Biochemist: The target is a DUF2845 domain-containing protein from an uncultured Desulfobacter species.

Target sequence: MRSYVNTYAFRCGDGKRNLASEGQHKYQILKDCGPPVSKEIVGVDESRGVYRIVEEWLYIINERGSKQMYLIKFDDKGIAVKIDWLGKQI

Starting minibinder: HYVDGKPVGSLAYSEKKVRKILKVKDKKISAKELGRRFAEKFKKENPNVKEVKFRVFRAFDGENYIIIYLYN

Backbone model:
């Protein structure tokens, strides 16, 4: 059973004219979508002798009268490596 | 706290909604404790789900959101 499909992108910005998608740099997403409602640093990886900070941004997007929540996960180079749809805000 | 693994689904709730469901009016009860209680209640009421985890996000406007992650 599968309840959710992995999300690769969502529309954002004025008039929903922009697209936040995996592979984009966080500064392009910030420019196109504006500030997220929440930011969090979620880890530091020391296993390879290199610190990697994984950062996550939460967006709430109005889609035809409902609020949809998306989480963007960034690698330590600022690239969106995963976009998750978290569901309709209840 | 980071939620790892691959959930089969998630549900997003505002803190206000969780407080209504749990009937918790005491403002001293944190959003983390609300998330813990709600995840426990959700698992009890949904026995076909093997594991329920939660995560709290605090938005910059001060609203808390509680995300429930479901696992099979």
């Amino acid at each position: 059973m599968r309840s959710y499909v992995n999300t690769y992108a969502f529309r954002c910005g004025d008039g929903k004219r922009n697209l936040a998608s995996e592979g984009q740099h966080k500064y392009q997403i910030l420019k196109d979508c504006g500030p997220p409602v929440s930011k969090e640093i979620v880890g530091v990886d020391e296993s390879r002798g290199v610190y990697r900070i994984v950062e996550e941004w939460l967006y709430i997007i109005n889609e035809r009268g409902s609020k949809q929540m998306y989480l963007i996960k960034f690698d330590d180079k600022g690239i969106a490596v995963k976009i998750d749809w978290l569901g309709k805000q209840i | 706290h980071y939620v790892d693994g691959k959930p089969v689904g998630s549900l997003a709730y505002s803190e206000k909604k969780v407080r209504k469901i749990l009937k918790v009016k005491d403002k001293k009860i944190s959003a983390k404790e609300l998330g813990r209680r709600f995840a426990e209640k959700f698992k009890k009421e949904n026995p076909n789900v093997k594991e329920v985890k939660f995560r709290v996000f605090r938005a910059f406007d001060g609203e808390n959101y509680i995300i429930i992650y479901l696992y099979n």

Structural biologist: All structures and binding effects here are computed, so experiments might show something different.

Biochemist: The first round pairs A59→L, on the binder's second strand, with Y65→E, on its third. A59 rests against target V37, and Y65 against target I60, M69 and Q89. What happens?

Structural biologist: The pair is predicted to impair binding severely, leaving no reliable placement for the binder. Glutamate puts a charge on a largely greasy patch and leucine may crowd V37, but their effects can't be separated.

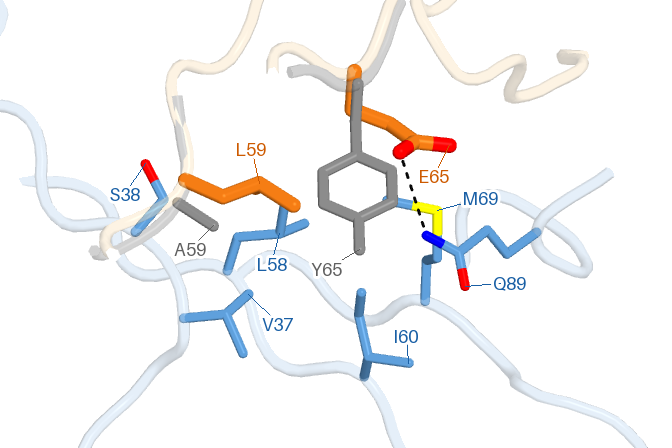
Y65→E and A59→L near target V37, I60, M69 and Q89, with old side chains gray, new ones orange and target residues blue. Here and below, any dashes link polar atoms that lie close in one sampled model; the discussion ignores those that don't recur across predictions.

Biochemist: What about A59→P alone, at that same contact with target V37?

Structural biologist: It is also predicted to impair binding greatly, and no clear complex emerges. Proline lacks a backbone NH and probably distorts the strand just where binder residues 58 and 60 hydrogen-bond to the target.

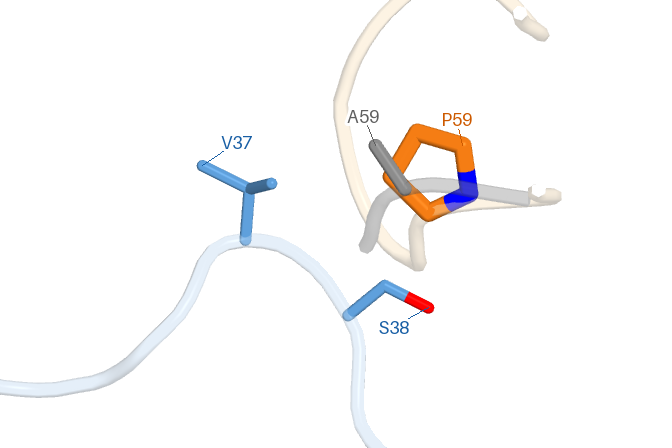
A59→P laid onto the earlier design's pose, beside target V37 and S38.

Biochemist: Next come R55→L and Y65→A. R55, on the second strand, forms salt bridges with target E40 and E56, while Y65 covers target I60, M69 and Q89.

Structural biologist: Together they are predicted to impair binding badly, and the docking becomes uncertain. Leucine can't pair with the acids, and alanine can't cover what a ring does. Either loss could be responsible.

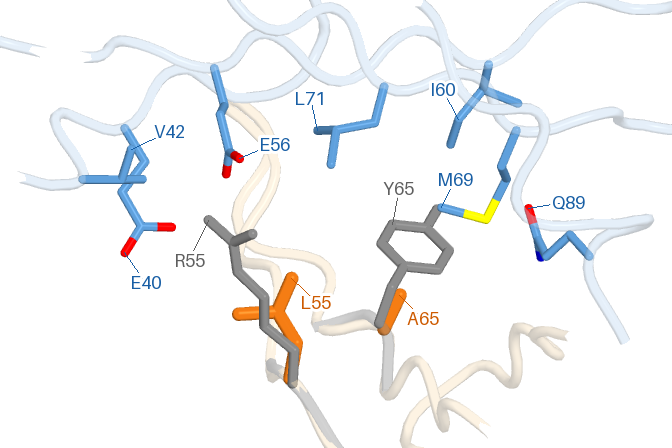
R55→L and Y65→A laid onto the earlier pose, near target E40, E56, I60 and M69.

Biochemist: And R58→H? That second-strand arginine hydrogen-bonds to target S38 through its backbone.

Structural biologist: This mutation is predicted to improve binding, and it gives us a new working design. Histidine keeps the same backbone bond, so the contacts don't explain the gain.

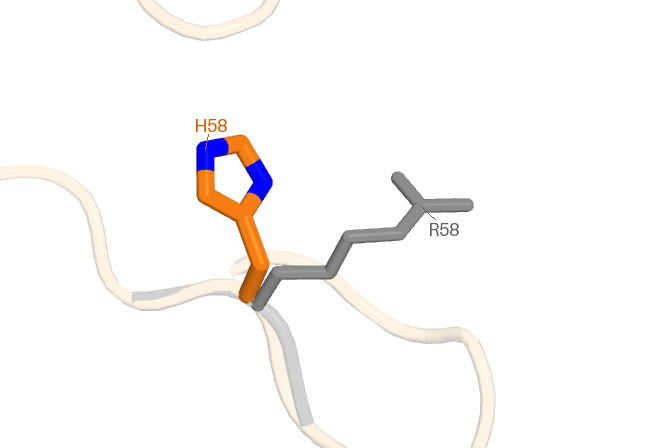
R58→H, with no target residue close enough to draw.

Biochemist: On the first strand, we have S10→T and S14→T. S10 touches target Y4 and hydrogen-bonds to the backbone of target L86. S14 pairs backbone to backbone with target I90.

Structural biologist: The two are predicted to improve binding, and both are carried forward. The L86 and I90 bonds survive. T10 trades Y4 for hydrogen bonds to target S3 and nestles against L86, while T14 reaches target Q89. Elsewhere, binder L11 meets target M1, and binder I67 loses target M69. Threonine suits strands and adds a methyl group, which may help at either position or both.

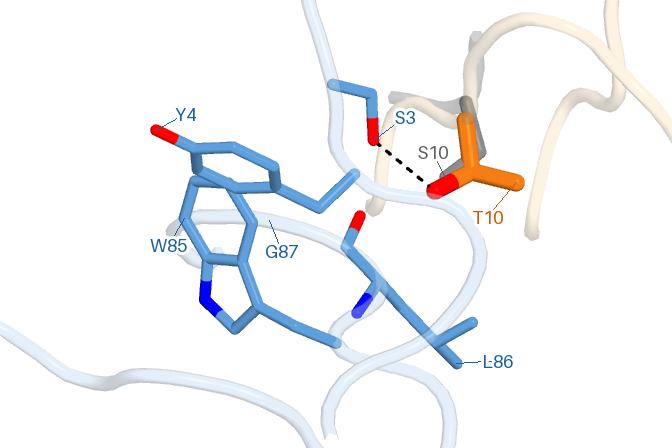
S10→T among target S3, Y4, W85, L86 and G87.

Biochemist: How do F57→L and I67→L fare? F57, on the second strand, lies against target L58 and L71, and I67, on the third, against target L86.

Structural biologist: They are predicted to impair binding sharply, with no trustworthy bound arrangement. Both positions stay hydrophobic, so shape may matter, whether the flat ring at 57 or the strand-friendly branching at 67.

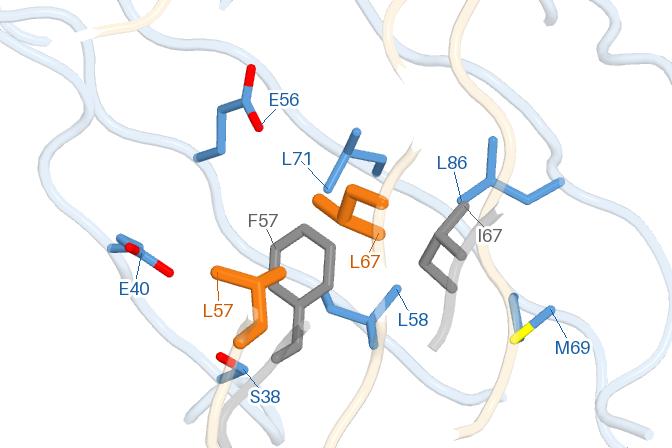
F57→L and I67→L near target L58, M69, L71 and L86.

Biochemist: Now take Y13→W with F57→E. Y13, on the first strand, contacts target I90, and F57 has its two target leucines.

Structural biologist: The model can't settle on a complex, and the pair is predicted to impair binding heavily. A carboxylate against leucines, close to the acidic target E40 and E56, looks costly, though tryptophan's bulk could contribute.

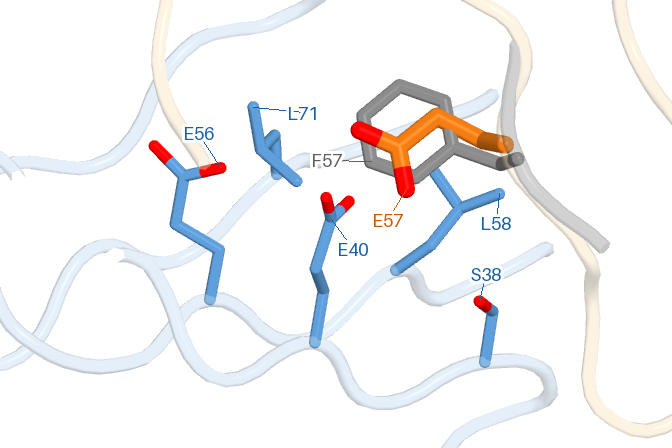
F57→E laid onto the earlier pose, near target E40, E56, L58 and L71.

Biochemist: What does Y65→F do on its own, where tyrosine meets target I60, M69 and Q89?

Structural biologist: Removing the hydroxyl is predicted to improve binding, so F65 joins the working design. The ring keeps all three partners. Binder I67 regains target M69, while binder L11 loses target M1. This mostly nonpolar patch probably prefers a ring with no polar group to bury.

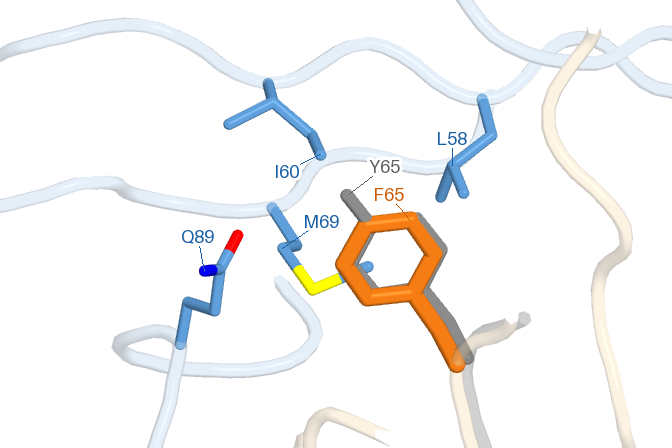
Y65→F beside target L58, I60, M69 and Q89.

Biochemist: Then T14→N. The threonine touches target Q89 and shares a backbone hydrogen bond with target I90.

Structural biologist: Asparagine is predicted to impair binding, so T14 stays. N14 only grazes those two residues. It favors strands less than threonine does, which may loosen the backbone pairing.

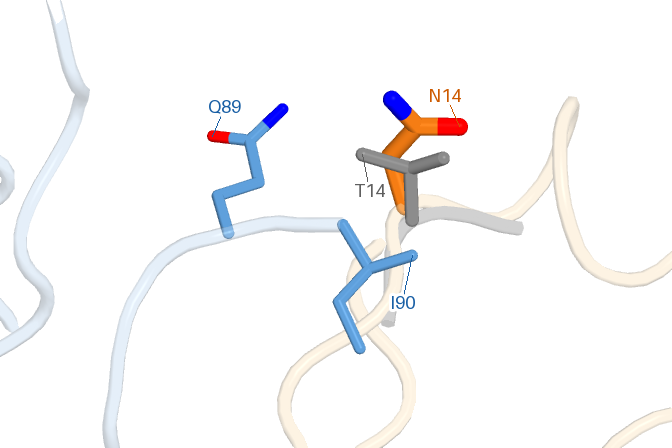
T14→N next to target Q89 and I90.

Biochemist: Suppose we combine F57→Y and F65→W, at the rings facing target L58 and L71, and target I60, M69 and Q89, respectively?

Structural biologist: That is predicted to impair binding drastically, and no dependable binding mode remains. Both replacements are larger and bring a polar group, so being aromatic is apparently not enough at one or both sites.

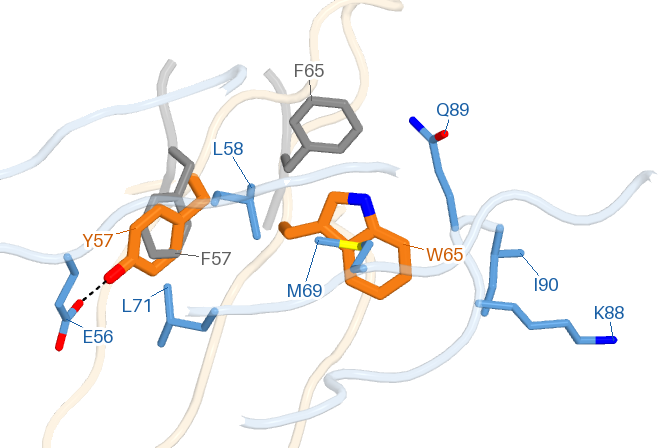
F57→Y and F65→W near target L58, M69, L71 and Q89.

Biochemist: What about G9→K, at a first-strand glycine with no persistent target contact?

Structural biologist: It is predicted to leave binding about the same, and G9 is retained. Lysine finds no lasting partner either, presumably because this position lies outside the interface.

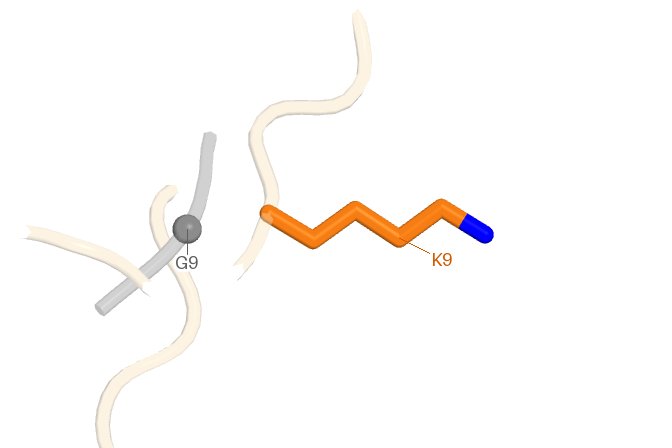
G9→K, with no target residue near enough to show.

Biochemist: And F57→M alone, replacing the ring against target L58 and L71?

Structural biologist: Methionine is predicted to impair binding substantially. It still reaches both leucines and adds target E40. Binder T10 picks up target Y4, while binder I67 loses target M69. A flexible chain probably fills this site less well than a rigid ring, even with the same neighbors.

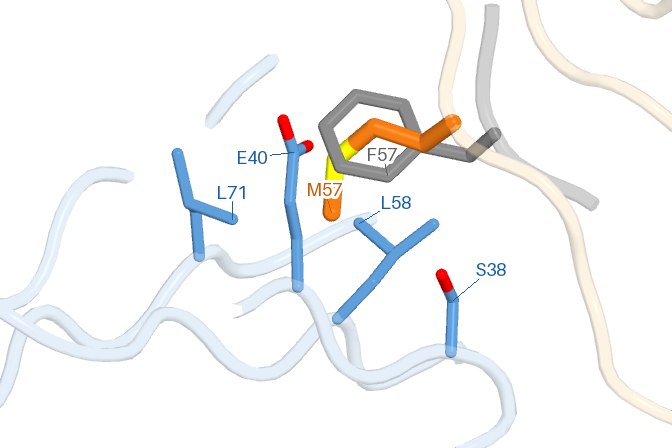
F57→M among target S38, E40, L58 and L71.

Biochemist: Next are A12→E and F57→G. A12, on the first strand, sits against target M69 and pairs with the backbone of target I90. F57 covers the target leucines.

Structural biologist: These are predicted to impair binding severely, without a credible docked structure. Glycine would uncover the leucines, and glutamate would push a charge toward M69. Either might be enough.

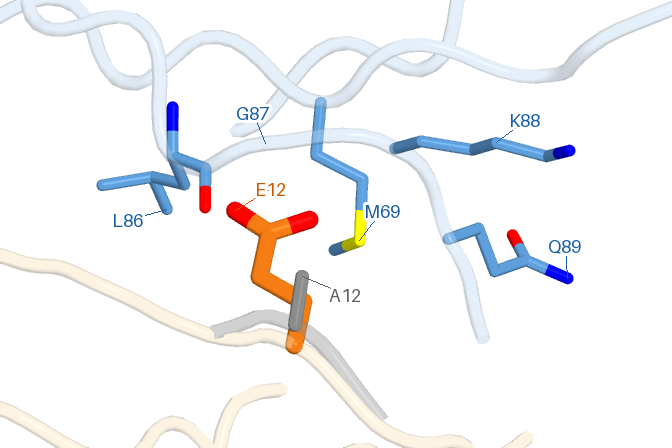
A12→E laid onto the earlier pose, near target M69, L86, G87, K88 and Q89.

Biochemist: How about A12→P with I67→F? A12 has those M69 and I90 contacts, and I67 touches target M69 and L86.

Structural biologist: The combination is predicted to impair binding greatly. Yet the old contacts persist, P12 adds target L86 and G87, F67 adds target L58, and binder L11 reaches target I90. Proline may strain the strand or the ring may crowd its neighbors, so extra contacts needn't mean a better fit.

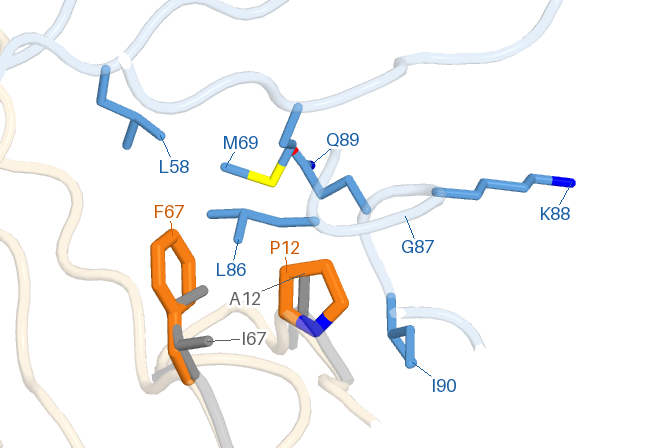
A12→P and I67→F near target L58, M69, L86, G87 and I90.

Biochemist: Then L11→T, at a first-strand leucine that only brushes target L86?

Structural biologist: It is predicted to impair binding by a wide margin. Threonine makes just glancing contact with target M1, L86 and I90, which doesn't account for the loss. Perhaps leucine supports the binder's own fold.

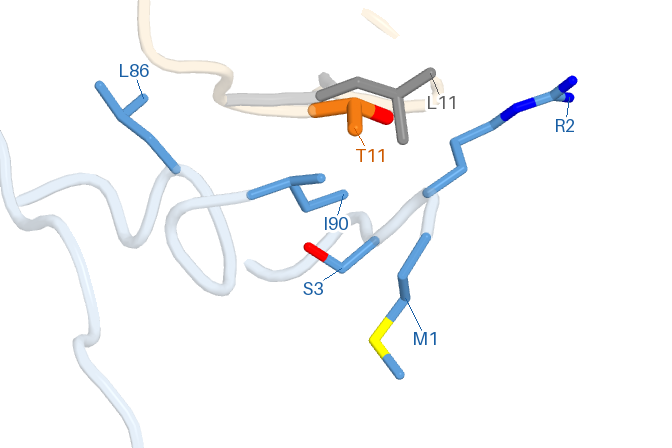
L11→T near target M1, S3, L86 and I90.

Biochemist: What about H1→T? In the working design, that terminal loop residue leans on target E40.

Structural biologist: Binding is predicted to be essentially unchanged, and H1 stays. Threonine makes no stable target contact, while binder T10 gains target Y4. The histidine's contact seems dispensable.

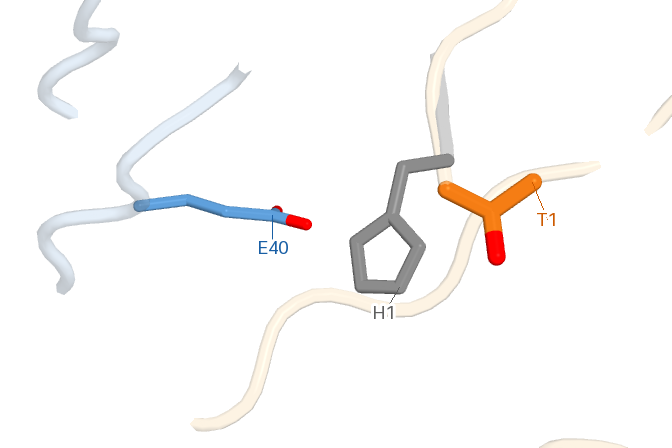
H1→T beside target E40.

Biochemist: And A59→F, at the alanine facing target V37?

Structural biologist: The ring is predicted to impair binding strongly, and the binder has no well-defined position. With backbone bonds to the target on either side, there is probably room only for a small residue that leaves the strand undistorted.

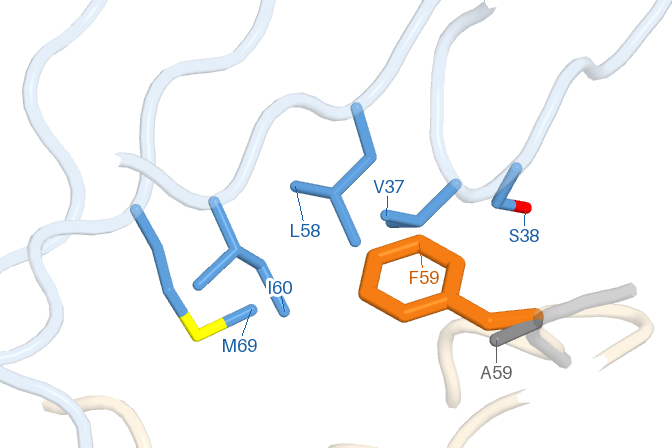
A59→F laid onto the earlier pose, near target V37, S38, L58 and I60.

Biochemist: Now H58→Y and F65→L. H58 makes the backbone bond to target S38, and F65 contacts target I60, M69 and Q89.

Structural biologist: This pair is predicted to impair binding markedly, with no convincing complex. Leucine may cover the patch less fully than phenylalanine, but an effect of tyrosine can't be excluded.

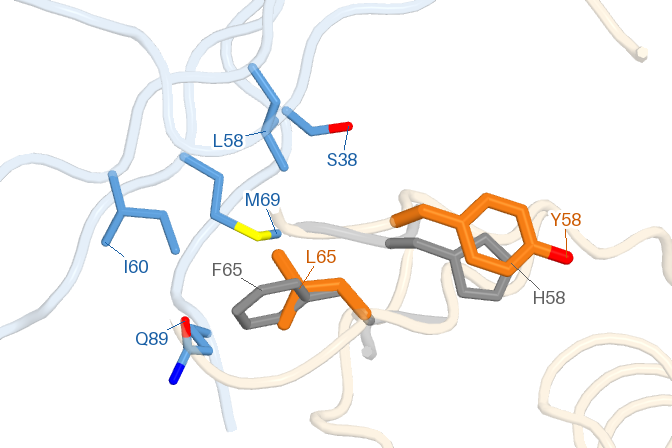
H58→Y and F65→L near target S38, I60, M69 and Q89.

Biochemist: Which design comes out best overall?

Structural biologist: The one carrying S10→T, S14→T, R58→H and Y65→F. Together they are predicted to improve binding greatly over the start, and the interface is modelled with confidence.

Final sequence: HYVDGKPVGTLAYTEKKVRKILKVKDKKISAKELGRRFAEKFKKENPNVKEVKFRVFHAFDGENFIIIYLYN

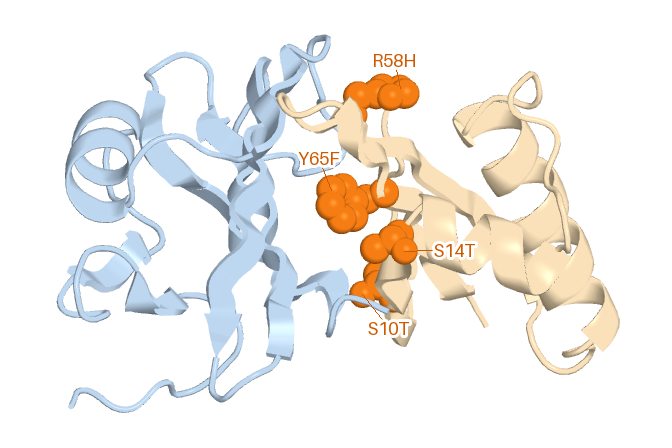
The final complex, with the target pale blue, the binder pale orange and side chains that differ from the start as orange spheres.

Biochemist: So what does this target want from a binder?

Structural biologist: The predictions favor two stretches of backbone hydrogen bonding around a hydrophobic center. Binder positions 10, 12 and 14 engage target L86 and I90, with threonines favored jointly at 10 and 14. Positions 58 and 60 engage target S38 and V37, with histidine preferred to arginine at 58 and a small alanine between them.

In the center, they favor phenylalanine at 57 against target L58 and L71, and at 65 against target I60, M69 and Q89. Binder L11 is worth keeping despite its slight contact. So, more tentatively, are A12, Y13, I67 and the R55 that pairs with target E40 and E56, since these changed only alongside other mutations. Positions 1 and 9 look tolerant.

The predictions argue against proline or bulk at 59, asparagine at 14, threonine at 11 and methionine at 57. Charges on the hydrophobic patches, and resizing the rings at 57 and 65, also look unfavorable, though that evidence comes mostly from paired mutations.